# Designing an antibody against YhbY

The target was YhbY, an RNA-binding ribosome assembly protein from a Clostridiales bacterium.

Target sequence: MLTAQNRAVLKGIATNLKDLVFVGKEGVTDNVITQVNDNLFAHELIKIKVQRSVNDEIKQIANTLAEKCDAEVVSIIGSKILLYKYTSKPKFNHLI

Starting antibody Fv: VH: EVQLQQPGPVLVKPGASVRMSCKASGYTSTNLFLNWVKQSHGKSLEWIGIIDSAYDQTKYNQKFKGKATLTVDTSSSTAYMELNSLTSEDSAVYYCTRKGVNLDVDSFMAYWGQGTSVTVSS VL: DVVLTQTPLSLPVNIGDQASISCKSTKSLVSEFGVNLLDWYLQKPGQSPQLLIYLARNRASGVPDRFSGSGSGTDFTLKISRVEAEDLGVYYCFQGLNSGTFGSGTKLEIK

The site spanned an N-terminal helix and the loop after it, neighboring strands, and the C-terminal tail from K91 to I96. Numbering is sequential along each chain; H: and L: mark the antibody's heavy and light chains, and target residues have no prefix.

All structures and binding effects here were computed, not measured. Each variant was built from and compared with the reference, the best design up to that point.

## 1. Position H:102

Swapping N to D at position H:102 left predicted binding about the same. In CDR-H3, the asparagine had made a backbone hydrogen bond with H94 and rested against H94 and I96. Aspartate held neither contact, but H:V101 reached N93, possibly compensating.

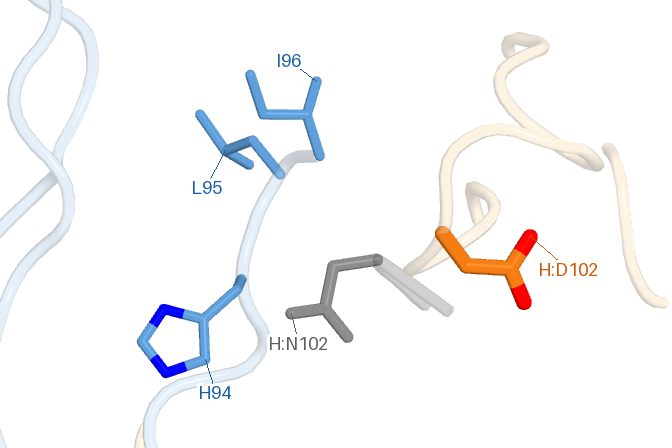
N to D at H:102 near H94, L95 and I96, with the old side chain gray, the new one orange and target residues blue. In every panel, a dashed line is a polar contact in that particular model; a bond that most other predictions lack is treated as absent in the text.

## 2. Position L:37

L to P at position L:37 was predicted to weaken binding greatly. The CDR-L1 leucine had lain against G12 and T15, and with proline no reliable complex emerged. Proline restricts the backbone and may have distorted the loop.

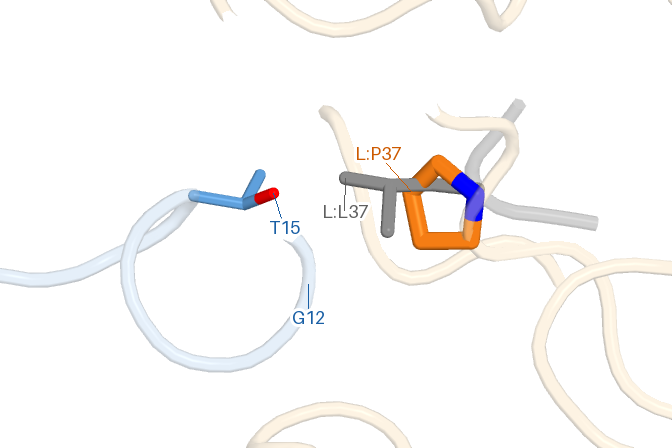
L to P at L:37, beside G12 and T15.

## 3. Position H:31

With N to M at position H:31, predicted binding hardly changed. Methionine gave up this CDR-H1 asparagine's packing on F92 and N93 and its hydrogen bonds to N93. New contacts, H:T28 with N93 and H:F33 with I13 and L17, may have offset the loss.

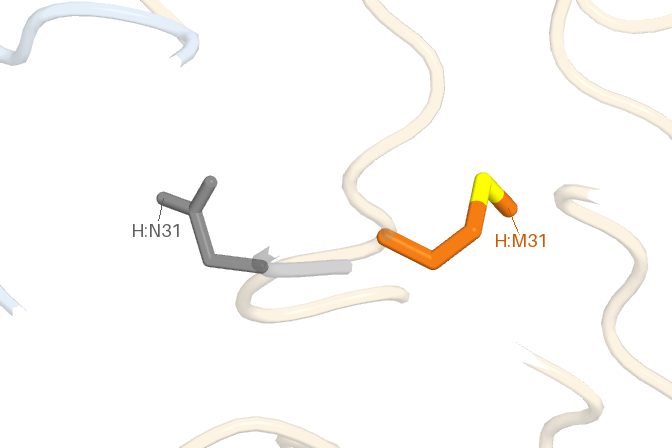
N to M at H:31, with the old binder overlaid on the new pose and no target residue close enough to draw.

## 4. Position H:108

F to L at position H:108 had little predicted effect on binding. Neither side chain touched the target consistently from this CDR-H3 position, suggesting that the ring was dispensable here.

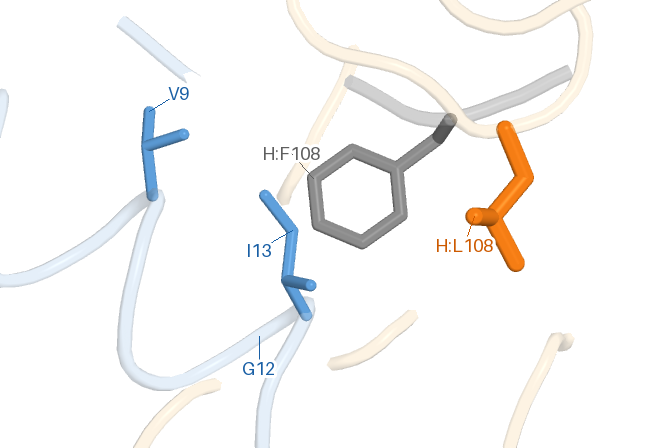
F to L at H:108, with V9, G12 and I13.

## 5. Position H:101

V to Y at position H:101 was predicted to strengthen binding, and the variant became the reference. In CDR-H3, valine had only grazed H94, whereas tyrosine packed against N93, plausibly thanks to its longer reach. H:K99 also met I13, and L:V35 met A8.

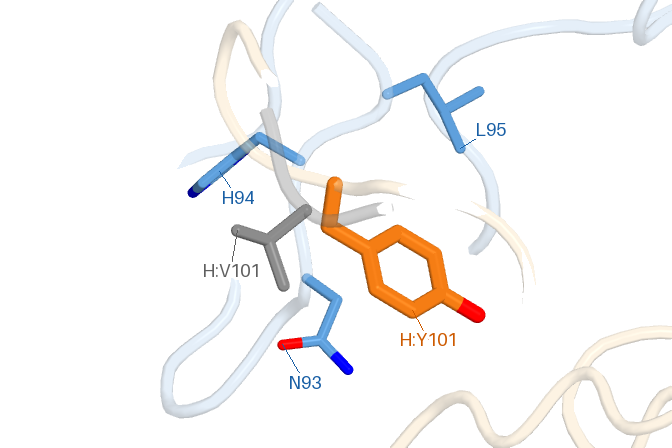
V to Y at H:101, with N93, H94 and L95.

## 6. Position H:29

S to L at position H:29 weakened predicted binding. The CDR-H1 serine had hydrogen-bonded to N93; leucine, lacking a hydroxyl, merely rested against it. H:Y55 also lost its packing on K18. Either loss could have mattered in this setting.

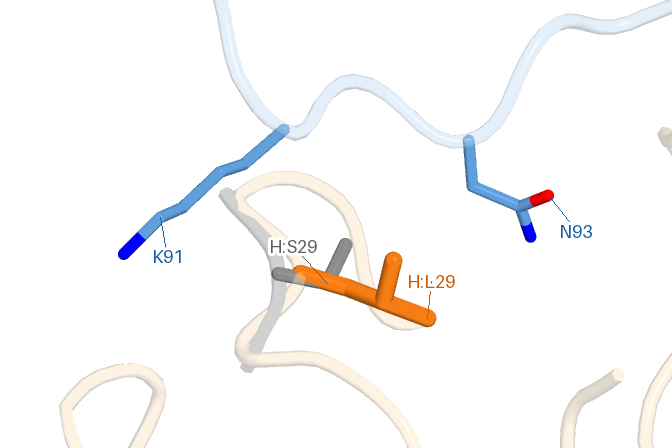
S to L at H:29, near K91 and N93.

## 7. Positions H:28, H:29, H:99 and H:101

This variant combined T to W at position H:28, S to Y at H:29, K to I at H:99 and Y to Q at H:101. It was predicted to weaken binding sharply. The new CDR-H1 rings lay along K91 to N93, but the serine's hydrogen bond disappeared. In CDR-H3, isoleucine lost I13 and glutamine only brushed the tail. No single swap could be blamed.

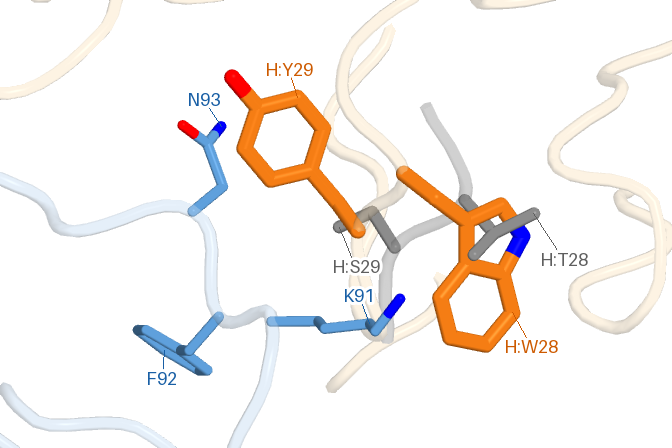
S to Y at H:29 and T to W at H:28, beside K91, F92 and N93.

## 8. Positions H:29, H:53, L:33 and L:58

Together, S to F at position H:29, S to P at H:53, F to W at L:33 and N to Y at L:58 greatly weakened predicted binding. No dependable pose was found, so the cause remained open. Tryptophan might have crowded the patch of K11, A14, K47, S75 and L82 that L:F33 had covered, or proline might have bent CDR-H2.

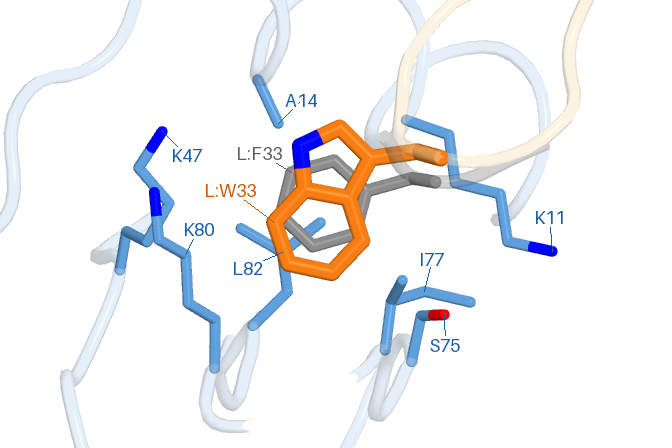
F to W at L:33, among K11, A14, K47, S75, I77, K80 and L82.

## 9. Positions H:28, H:52, H:59 and L:33

T to W at position H:28, D to M at H:52, K to N at H:59 and F to I at L:33 were jointly predicted to weaken binding severely. Tryptophan found no stable contact, and both CDR-H2 positions stayed marginal. In CDR-L1, isoleucine kept K11 and A14 and reached I77, but lost K47, S75 and L82. Losing the broad ring was one possible cause; the H:S29 bond to N93 also vanished.

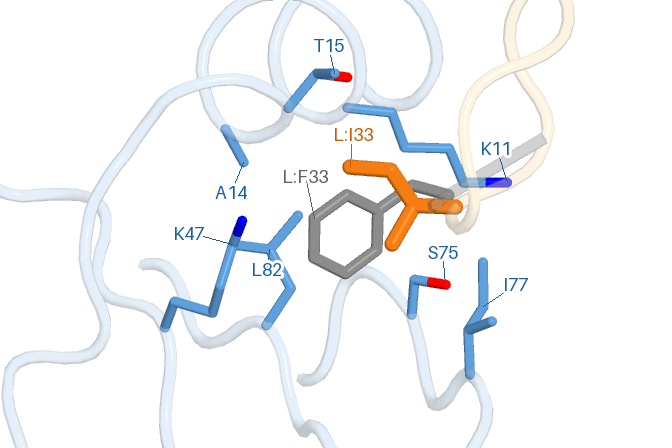
F to I at L:33, among K11, A14, T15, K47, S75, I77 and L82.

## 10. Positions H:29, H:52, H:57 and L:58

The swaps S to L at position H:29, D to Q at H:52, Q to L at H:57 and N to Y at L:58 together strengthened predicted binding, and all entered the reference. In CDR-L2, tyrosine lay against Q5 and A8, where asparagine had barely reached Q5. In CDR-H2, H:L57 packed on N16 in place of a hydrogen bond to its backbone.

H:L29 and H:Q52 made no lasting contact, but H:T28 gained hydrogen bonds to K91 and N93, and H:N31 to N93. These may explain why the H:29 leucine, unfavorable alone, was tolerated. Credit belonged to the set.

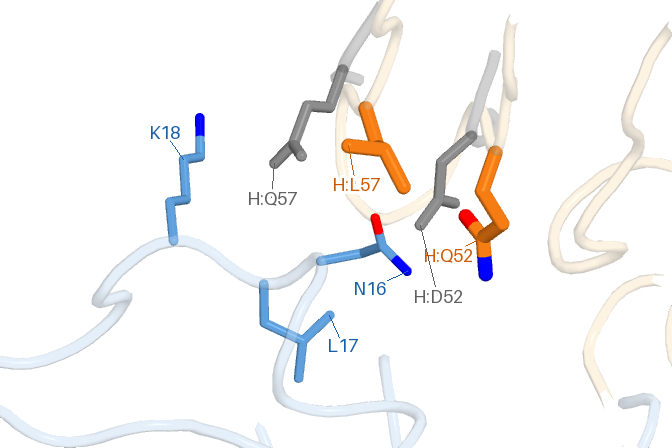
Q to L at H:57 and D to Q at H:52, near N16, L17 and K18.

## 11. Position H:56

D to Q at position H:56 was predicted to weaken binding drastically. The CDR-H2 aspartate had formed a salt bridge with K18, which neutral glutamine could not replace. Nearby, H:Y55 lost its hydrogen bond to H43 and H:L57 left N16, suggesting that the bridge steadied the loop.

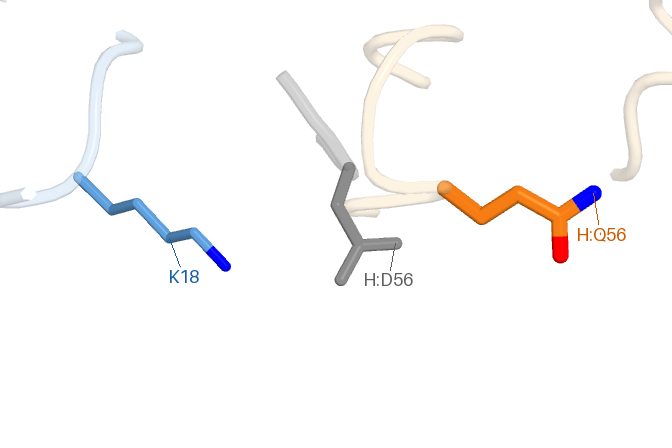
D to Q at H:56, beside K18.

## 12. Position H:108

Predicted binding stayed roughly level after F to Y at position H:108. Phenylalanine by now rested on G12 and I13; tyrosine met V9 instead, while H:Y101 and H:N102 lost tail contacts. Those losses did not explain the neutral result, though leucine had also been tolerated here.

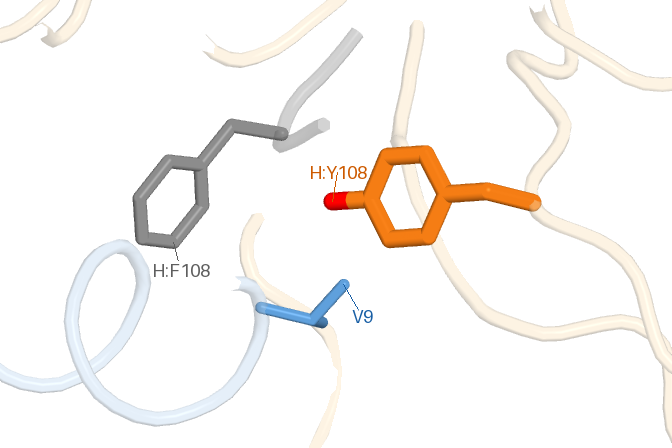
F to Y at H:108 near V9, with the old binder overlaid on the new pose.

## 13. Position H:102

N to V at position H:102 was predicted to weaken binding. Asparagine had bonded to the H94 backbone through both its main chain and side chain, whereas valine only skimmed H94 and I96. H:Y101 and H:V105 also lost tail contacts. Since aspartate had been tolerated earlier without those bonds, valine's branched, nonpolar shape may have been the problem.

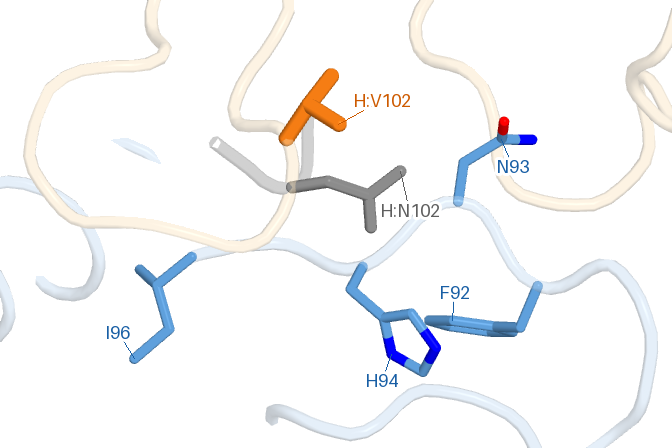
N to V at H:102, with F92, N93, H94 and I96.

## 14. Position H:32

L to M at position H:32 made little difference to predicted binding. Both flexible, nonpolar side chains barely reached N93 from CDR-H1, although H:T28 lost its hydrogen bond to K91.

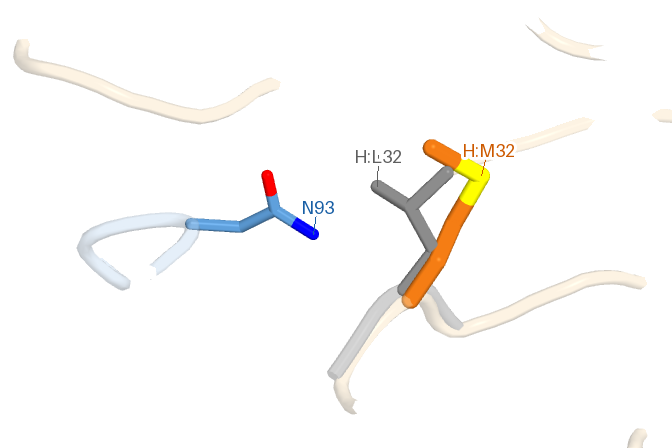
L to M at H:32, near N93.

## 15. Position H:56

D to E at position H:56 weakened predicted binding. Glutamate kept the negative charge but did not sustain the K18 salt bridge. Its penalty was milder than glutamine's, suggesting that both charge and length mattered.

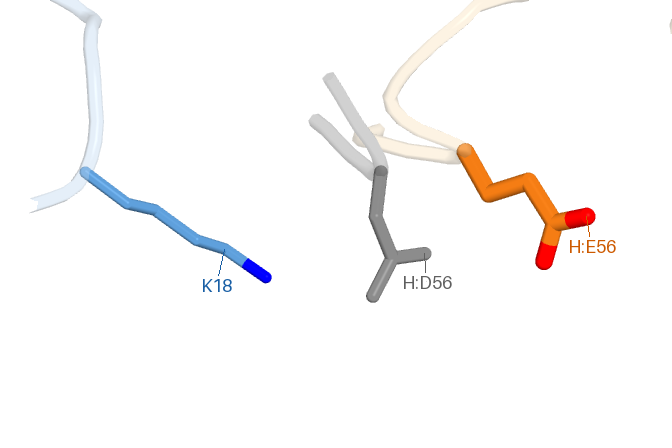
D to E at H:56, beside K18.

## 16. Position H:32

L to Y at position H:32 was predicted to weaken binding markedly. Tyrosine packed on N93, which leucine had only grazed, but H:T28 and H:N31 lost hydrogen bonds to that residue. Unlike methionine, the rigid ring probably displaced its neighbors.

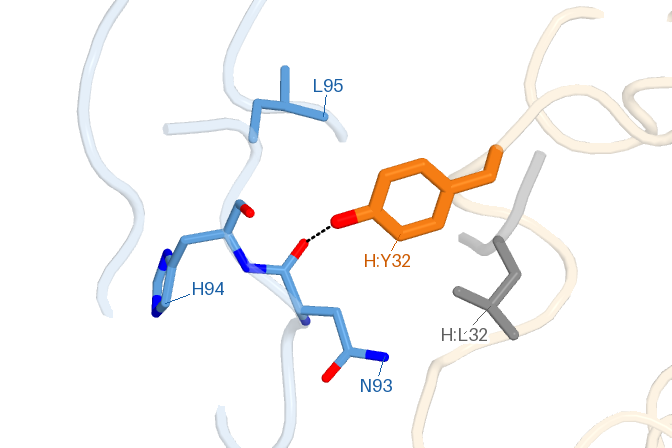
L to Y at H:32, with N93, H94 and L95.

## 17. Positions H:27, H:28, H:54 and L:96

Combining Y to F at position H:27, T to Y at H:28, A to I at H:54 and G to Q at L:96 weakened predicted binding. H:F27 slipped from N93, and H:Y28 covered K91 to N93 without threonine's side-chain hydrogen bonds. H:I54 packed on H43, but the neighboring K18 salt bridge disappeared. In CDR-L3, glutamine found no partner. The individual effects could not be separated.

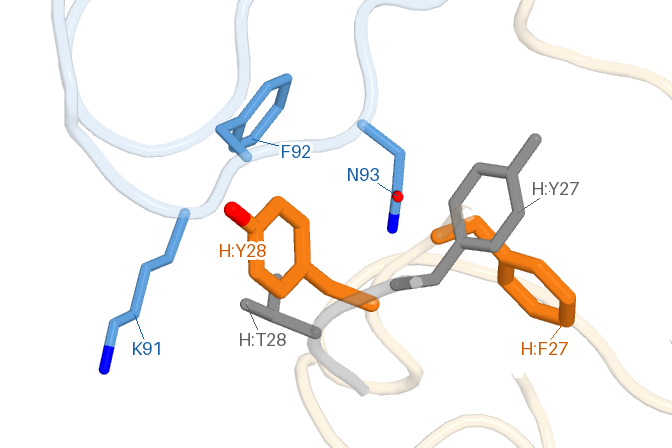
T to Y at H:28 and Y to F at H:27, beside K91, F92 and N93.

## What the predictions favored

The best design was variant 10, predicted to bind far more strongly than the start, with a confidently modelled interface. It carried H:L29, H:Q52, H:L57, H:Y101 and L:Y58.

Final sequence: VH: EVQLQQPGPVLVKPGASVRMSCKASGYTLTNLFLNWVKQSHGKSLEWIGIIQSAYDLTKYNQKFKGKATLTVDTSSSTAYMELNSLTSEDSAVYYCTRKGYNLDVDSFMAYWGQGTSVTVSS VL: DVVLTQTPLSLPVNIGDQASISCKSTKSLVSEFGVNLLDWYLQKPGQSPQLLIYLARYRASGVPDRFSGSGSGTDFTLKISRVEAEDLGVYYCFQGLNSGTFGSGTKLEIK

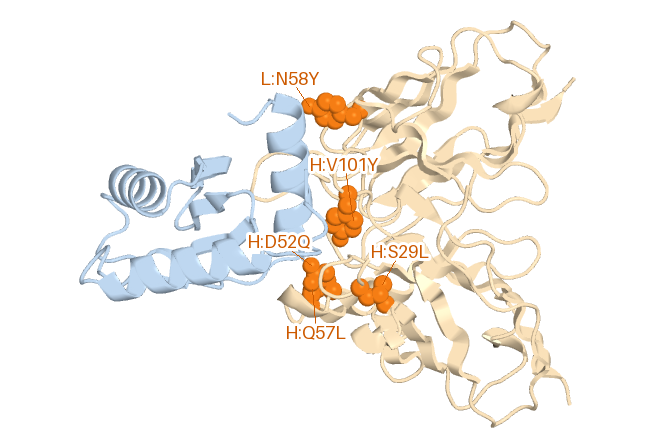
The final complex, with the target pale blue, the binder pale orange and side chains that differ from the start as orange spheres.

Along the target's tail, the predictions favored tyrosine at H:101, the only swap that helped alone, and a small polar residue at H:102 facing H94. H:T28 and H:N31 supplied hydrogen bonds around N93, though H:31 had accepted methionine earlier.

At K18, they favored the short, charged H:D56, with H:Y55 spanning L17, L20 and H43. Across the helix and strands, the best model used broad or nonpolar side chains: L:F33 between K11 and L82, L:L37 on T15, and L:Y58 on Q5 and A8. L:E32 paired with K47. These roles rested mainly on modelled contacts and combined swaps, while H:108 appeared permissive.

The predictions argued against replacing H:D56, and against proline at L:37, tyrosine at H:32 and valine at H:102. Large rings at H:28 or H:29 appeared only in combinations with weaker predicted binding. Added bulk seemed useful where it reached free surface and costly where it displaced hydrogen bonds or the salt bridge.